The target is a PilZ domain-containing protein from Phenylobacterium.

Target sequence: MSTPRAPTLETAAKAGSAEHRRAPRRDVSVAGLLLHGRSTQAEPCTIRDVSATGARVKLKSAQLLSRPIYLLIAKTGAAFEADIAWCRDAEIGLSFKARLNLADPRSDIERTAARLWQAMPKR

Starting nanobody, numbered sequentially along the chain: QVQLQESGGGLVQPGGSLRLSCAASGRTSSRDSTSWFRQAPGKEREFVAVASGSGGFKFYADSVQGRFTVSRDDAKNTVYLQMNSLKPEDTAVYYCAIGPSGSPAGTYHYWGQGTQVTVSS

Predicted starting complex, target first:
């Protein structure tokens, strides 16, 4: 069986460019939406850095978060189920558990995230 | 170094309340994160709550959300866990832990000795 390879949308500023070569990227903060809790509350966040396995995000205000947790990257529509790996002040480290498919949503959370993404500014 | 002392555990009936305290000695930073964990007999230690320092971020395990509240008193160098609407499933030894970052996975340098909470009718 071949390896799945459905690439997701990523900003061109991140993918394959200098970002993964190791200087933290801070020129452009990437807008994100943190979806959390059984009611799927949506909270704006700023993505400070992101990789295939996780992200560091800053919340816009002090938050009470609850599982399940998902991160939606506004520019590309990439979305992930995540756990909180750590917190410090208003920043959290997310560890990705699974990728959501917003192009062909099959679950309630995928449909919700796809709707939210379609409603977001695309920058 | 930092030493942690939990207190406030005890026997309580279902529906009751307890407030646990975690007093730190030697601690000098309000920016440290504090977490609570618990371990019931025959179970693995599980995350209960975390509060980041100056950022105000809080995160609770699903099983305690809405019933437990973490708070801090920086003047007393003490963190609290207010436990309301207690259930038999909350019976466990409760531990506090402190570090520069909070982690639900439980990787900390400083841990308390634990305080027993028993919820039984």
């Amino acid at each position: 069986m071949s390896t799945p390879r459905a690439p997701t949308l990523e900003t061109a500023a991140k993918a394959g460019s200098a970002e993964h070569r190791r200087a933290p990227r801070r020129d452009v903060s990437v807008a994100g939406l943190l979806l959390h809790g059984r009611s799927t509350q949506a909270e704006p966040c700023t993505i400070r850095d992101v990789s295939a396995t996780g992200a560091r995000v800053k919340l816009k205000s002090a938050q009470l978060l609850s599982r399940p947790i998902y991160l939606l990257i506004a520019k590309t529509g990439a979305a992930f189920e995540a756990d909180i790996a750590w917190c410090r002040d208003a920043e959290i480290g997310l560890s990705f558990k699974a990728r959501l498919n917003l192009a062909d949503p099959r679950s309630d959370i995928e449909r919700t995230a796809a709707r939210l993404w379609q409603a977001m500014p695309k920058r | 170094q930092v030493q942690l002392q939990e207190s406030g555990g005890g026997l309580v009936q279902p529906g009751g309340s307890l407030r646990l305290s975690c007093a730190a000695s030697g601690r000098t930073s309000s920016r440290d994160s504090t977490s609570w964990f618990r371990q019931a007999p025959g179970k693995e230690r599980e995350f209960v709550a975390v509060a980041s320092g100056s950022g105000g971020f809080k995160f609770y395990a699903d099983s305690v959300q809405g019933r437990f509240t973490v708070s801090r008193d920086d003047a007393k160098n003490t963190v609290y866990l207010q436990m309301n609407s207690l259930k038999p499933e909350d019976t466990a030894v409760y531990y506090c832990a402190i570090g520069p970052s909070g982690s639900p996975a439980g990787t900390y340098h400083y841990w308390g000795q634990g305080t027993q909470v028993t919820v039984s009718s």

Every structure and effect described here comes from a computed prediction of the interface, with nothing measured in the lab.

## Candidate 1: F57Y + S101A

F57 in CDR2 rests against the target's L59, L65, I84, C87 and I92, while S101 in CDR3 grazes target W86, C87 and R88. Checked in silico, the pair looks like a major downgrade, with no reliable binding pose. A tyrosine hydroxyl may be unwelcome among those nonpolar residues, though the loss of the serine could also matter.

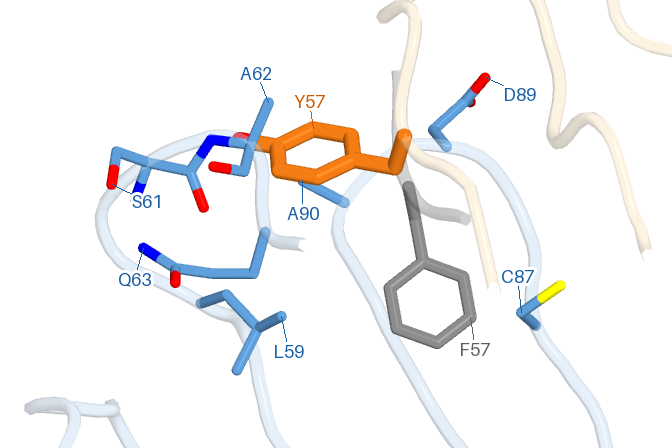
F57Y overlaid on the parent pose, with the old side chain in gray, the new one in orange and target residues including L59, C87 and A90 in blue. Each close-up shows one of several predicted models, with close polar atoms joined by dashes; the text follows the consensus of the predictions, so the two can differ.

## Candidate 2: P104Y

P104 in CDR3 only brushes the target's I84 and A85. Grafting P104Y onto the parent sequence, still the starting nanobody, greatly loosens its predicted grip. No convincing complex emerges. Proline may be holding the loop in shape, or tyrosine may be too bulky here.

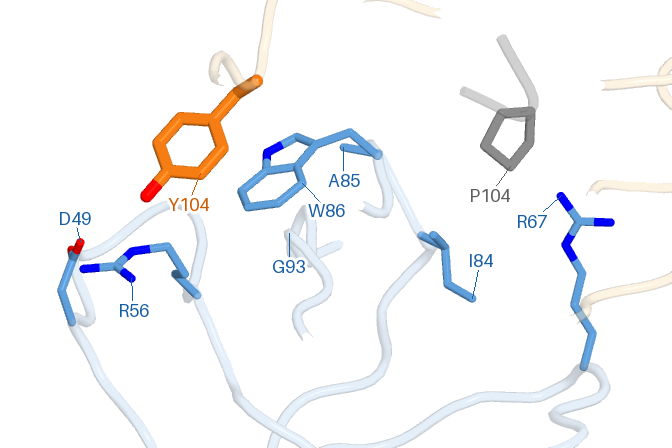
P104Y overlaid on the parent pose, near target R67, I84 and A85.

## Candidate 3: S52E + P104L

S52 in CDR2 sits against target C87, R88 and D89 and hydrogen-bonds to the D89 backbone; P104 skims target I84 and A85. The model says these edits badly weaken the interface, and it cannot place the binder reliably. Glutamate could be repelled by target D89, but this is also another replacement of P104, so either edit may be responsible.

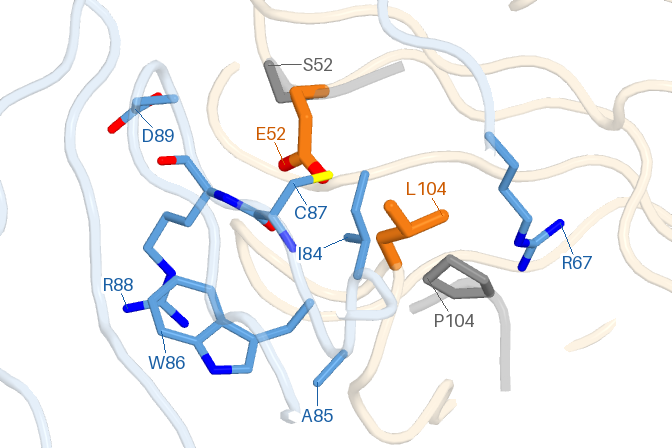
S52E + P104L overlaid on the parent pose, with target I84 through D89.

## Candidate 4: G56Q

G56 in CDR2 makes only glancing contact with target A62 and Q63. In silico, G56Q looks like an upgrade, and it joins the parent sequence.

Q56 forms a backbone-to-backbone hydrogen bond with target Q63 and leans on target A90, although the binder's S52 loses its packing against target R88. A side chain probably helps both by reaching more surface and by restraining a flexible backbone.

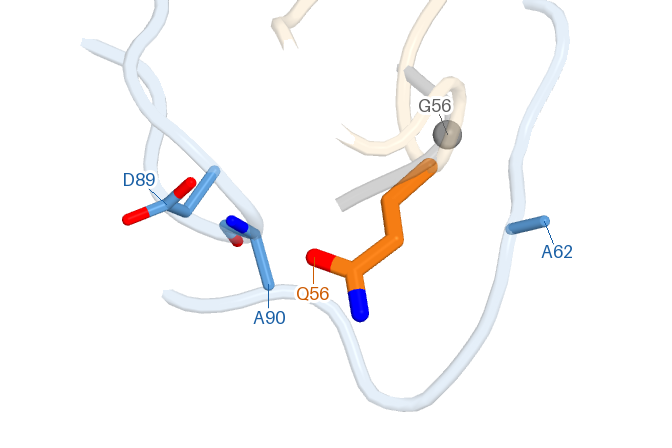
G56Q with the old binder overlaid on the new pose, near target A62, D89 and A90.

## Candidate 5: F59W

F59 in CDR2 nestles among the target's L65, S66, R67, I69 and I84. Putting tryptophan here is predicted to loosen the grip sharply, leaving no dependable pose. The site likely fits a phenyl ring closely enough that the larger indole is hard to accommodate.

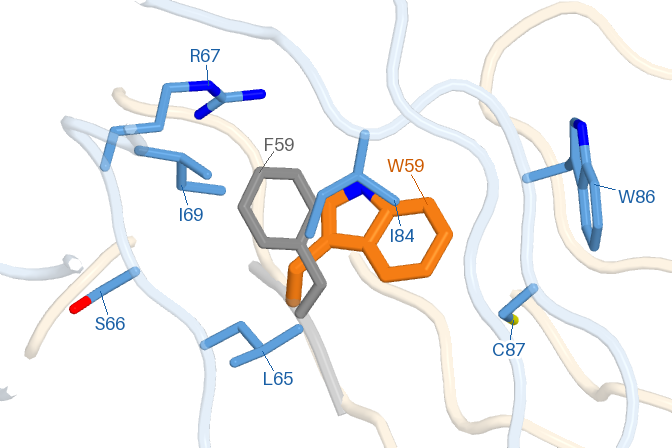
F59W among target L65, S66, R67, I69 and I84.

## Candidate 6: S54T + G106R

S54 in CDR2 lightly touches target D89, and G106 in CDR3 has no consistent partner. According to the model, the pair weakens the interface severely. There is no trustworthy complex to inspect. Threonine's branch might crowd the CDR2 turn, or CDR3 might need glycine's flexibility.

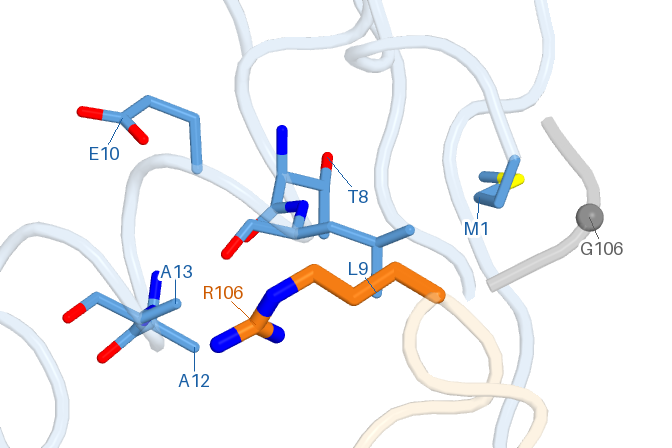
G106R overlaid on the parent pose, near target T8, L9 and E10.

## Candidate 7: G102S

G102 in CDR3 shares a backbone hydrogen bond with target C87. Checked computationally, G102S looks like a large downgrade, and the binding pose becomes uncertain. Since even a small side chain is costly, the loop may rely on a backbone shape that glycine adopts most easily.

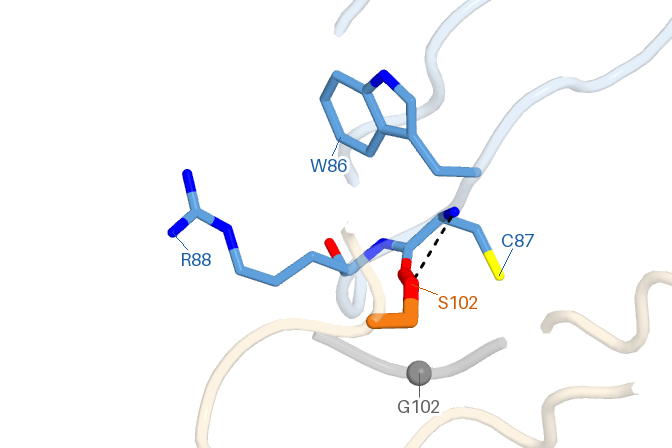
G102S beside target W86, C87 and R88.

## Candidate 8: S103N

S103 in CDR3 hydrogen-bonds to the backbone of target A85. Grafting in S103N greatly loosens the modelled grip, with no clear docking arrangement left. Asparagine can also make hydrogen bonds, but its longer reach probably suits this spot less well than serine's short hydroxyl.

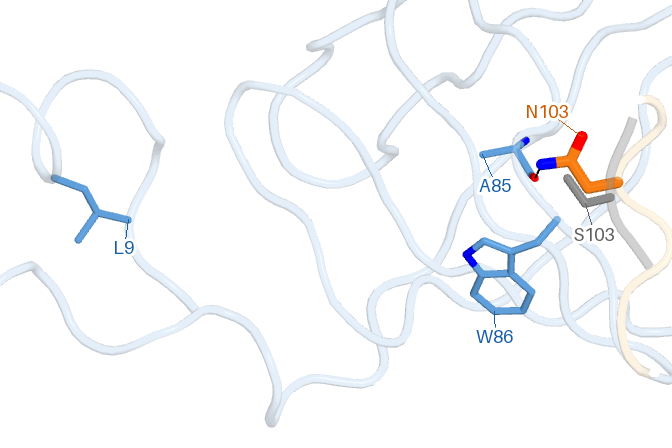
S103N beside target L9, A85 and W86.

## Candidate 9: S33E + S101N

S33 in CDR1 just reaches target C87, and S101 grazes target C87 and R88. The model says the combination leaves a far weaker interface and offers no credible pose. Both edits enlarge small residues near the same target strand, so crowding is plausible, but this candidate cannot separate them.

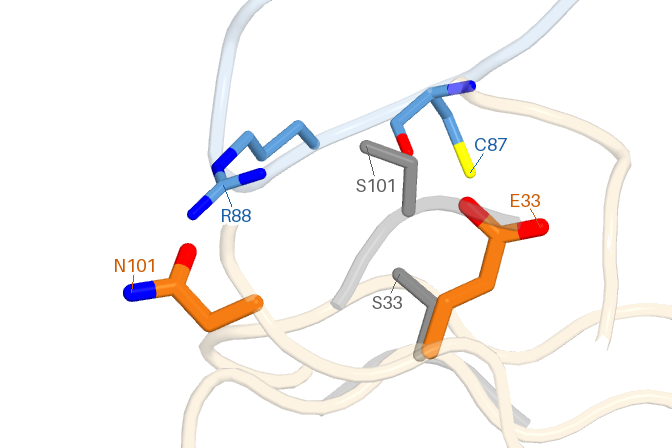
S33E + S101N overlaid on the parent pose, with target C87 and R88.

## Candidate 10: S33E

Here S33, with its faint contact to target C87, changes alone. In silico, this looks like a steep downgrade, again without a settled pose. S33E is therefore damaging without S101N. Although target R88 is nearby, there may be too little room or water for a carboxylate beside C87.

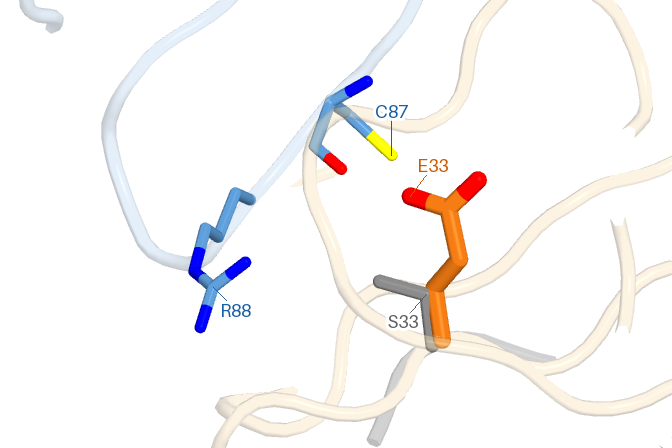
S33E overlaid on the parent pose, with target C87 and R88.

## Candidate 11: T107L

T107 in CDR3 makes no lasting contact with the target. Adding T107L to the parent sequence is predicted to loosen its hold drastically, and no reliable complex forms. The contacts do not explain this, though an effect on loop shape is possible.

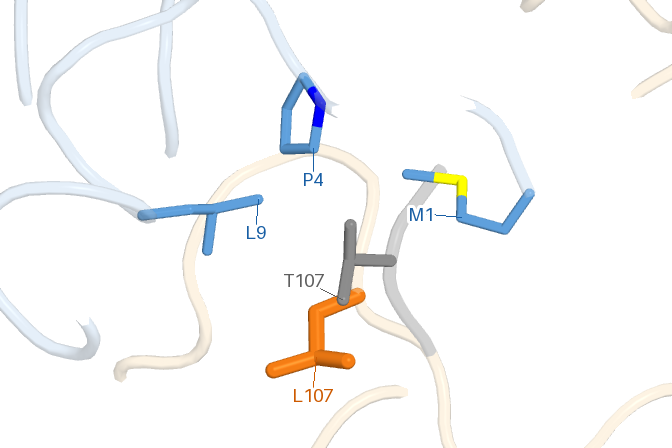
T107L overlaid on the parent pose, with target M1, P4 and L9.

## Candidate 12: K58L

K58 in CDR2 pairs its backbone with those of target Q63 and L65. The model says K58L weakens the interface, though less severely than the earlier losses.

L58 keeps both hydrogen bonds and adds packing against target L64, while the binder's Q56 gains contact with target A62. Those gains do not account for the decline. Lysine's charge may simply suit a partly exposed position better.

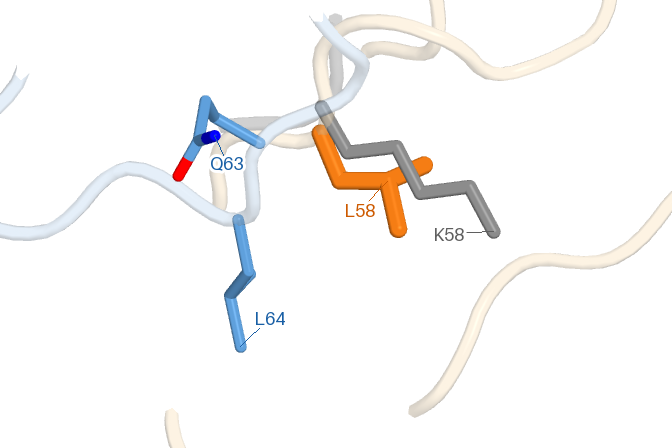
K58L beside target Q63 and L64.

## Candidate 13: R31Y + G102S

R31 in CDR1 forms a salt bridge with target D89, and G102 bonds to the backbone of target C87. Checked in silico, the pair looks much worse than the parent sequence and has no well-defined pose. Tyrosine cannot keep a salt bridge, but G102S is already very costly alone, so the effect of R31Y is unknown.

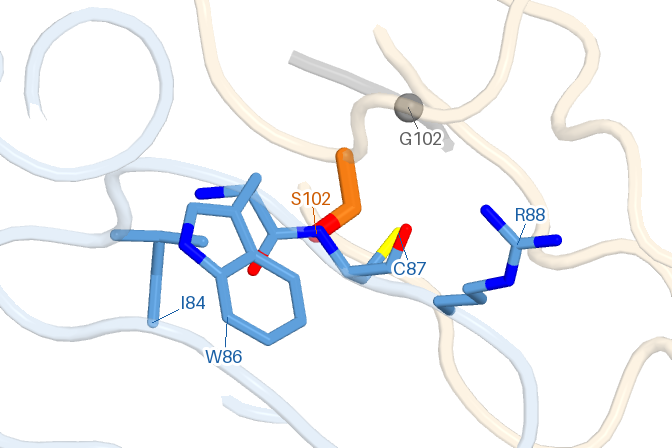
G102S overlaid on the parent pose, near target I84, W86, C87 and R88.

## Candidate 14: S101E + A105L

In CDR3, S101 skims target C87 and R88, while A105 has no regular target contact. Grafting on both edits loosens the expected grip by a wide margin. Glutamate could in principle pair with target R88, but no dependable pose supports that here. Either larger side chain might disturb the loop.

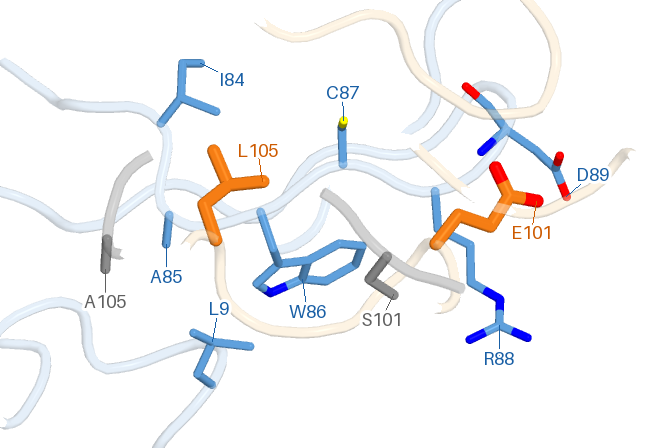
S101E + A105L overlaid on the parent pose, with target L9 and I84 through D89.

## Candidate 15: Q56M + F57I

Q56 bonds to the backbone of target Q63 and touches target A90; F57 lies against target L59, L65, I84, C87 and I92. The model says this pair strengthens the interface, and both edits enter the parent sequence.

M56 keeps the backbone bond and lies across target S61, A62 and A90. I57 retains target L59, C87 and I92, trading L65 and I84 for A90 and E91. Nearby, the binder's S52 gains packing on target C87 and R88, and its S54 gains a hydrogen bond to the target D89 backbone. A flexible nonpolar chain beside a more compact one may let CDR2 settle closer to the target's turn, although neither edit can be credited alone.

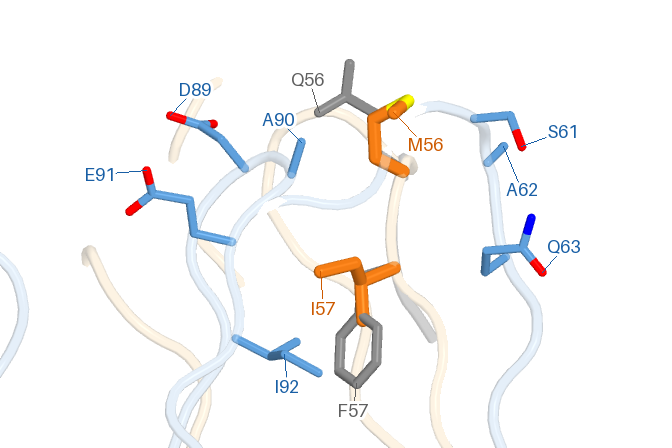
Q56M + F57I with target S61 through Q63 and D89 through I92.

## Candidate 16: S101E + G102Y

S101 brushes target W86, C87 and R88, and G102 makes its backbone bond to target C87. Checked computationally, the pair looks like a large downgrade.

Locally the contacts seem attractive. E101 packs against target W86 and R88 and forms a salt bridge with R88, while Y102 keeps the backbone bond and touches target I84 and C87. However, the binder's S52 loses its packing on target C87, and its I57 loses target L59. The bulkier CDR3 may gain its contacts by unseating CDR2.

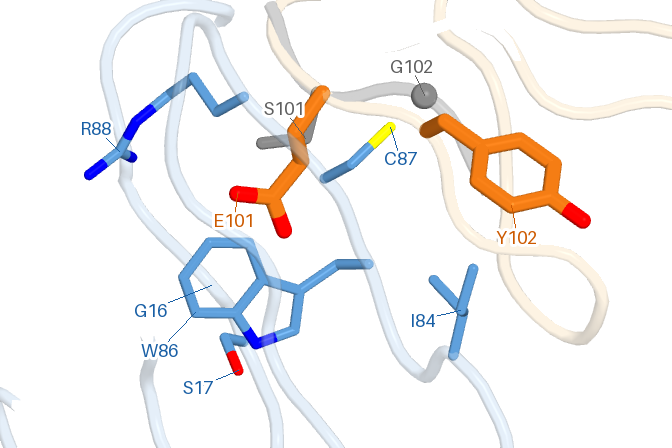
S101E + G102Y with the old binder overlaid on the new pose, near target I84, W86, C87 and R88.

## Candidate 17: M56G + P100K

M56 covers target S61, A62 and A90 and bonds to the target Q63 backbone; P100 in CDR3 just grazes target R88. Grafting these edits onto the parent sequence greatly loosens the predicted grip, and the pose is no longer reliable. Glycine gives up the side-chain packing, while lysine removes proline's rigidity and may be repelled by target R88. The starting nanobody docks with G56, which hints that the reversion is not the whole cause.

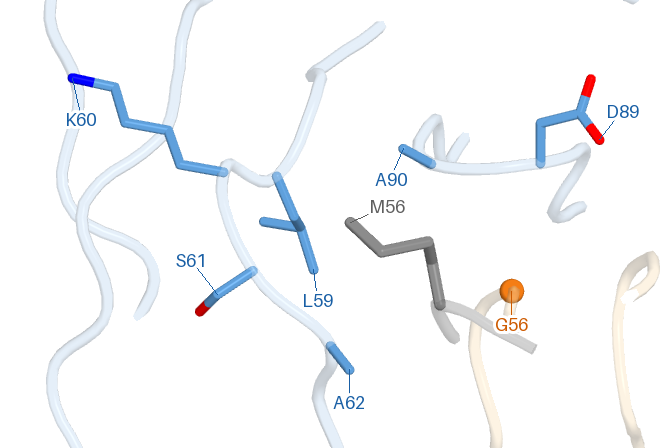
M56G overlaid on the parent pose, near target S61, A62 and A90.

## What the predictions favor

The best design carries G56M + F57I relative to the start, with position 56 reached by way of glutamine. It is predicted to bind far better than the starting nanobody, though confidence in its modelled interface is only moderate.

Final sequence: QVQLQESGGGLVQPGGSLRLSCAASGRTSSRDSTSWFRQAPGKEREFVAVASGSGMIKFYADSVQGRFTVSRDDAKNTVYLQMNSLKPEDTAVYYCAIGPSGSPAGTYHYWGQGTQVTVSS

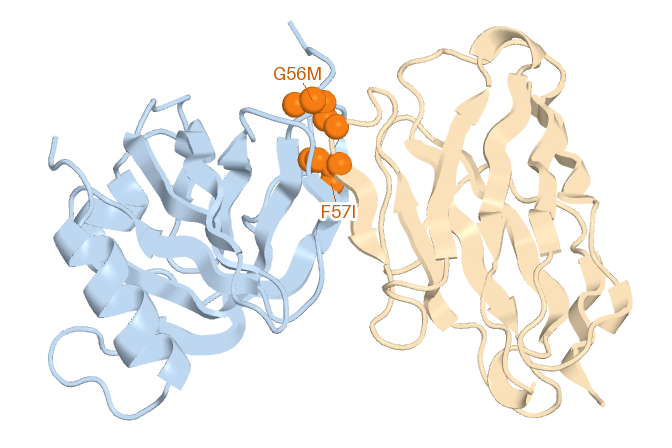
The final complex, with the target in pale blue, the binder in pale orange and the side chains changed by G56M + F57I as orange spheres.

The predictions favor an interface led by CDR2. Binder positions 56 and 58 make backbone hydrogen bonds to the target's Q63 to L65 strand, and the small hydroxyl-bearing S52 and S54 bond to the backbone of target D89. Nonpolar packing surrounds these bonds: the best combination has methionine at 56, isoleucine at 57 against target L59, C87 and I92, and phenylalanine at 59 against target L65, I69 and I84. Lysine is preferred to leucine at 58. The binder's V50, Y60 and Q65, none of them varied, add contacts with target C87, L64 and S66 respectively.

In CDR3, the predictions favor keeping the original loop, with G102 and S103 bonding to the backbone of target C87 and A85. They argue against enlarging either residue, and against tyrosine at binder position 104, leucine at 107, glutamate at 33 or tryptophan at 59. Extra contacts, even a salt bridge, appear to be a poor trade when they come at the expense of CDR2's fit.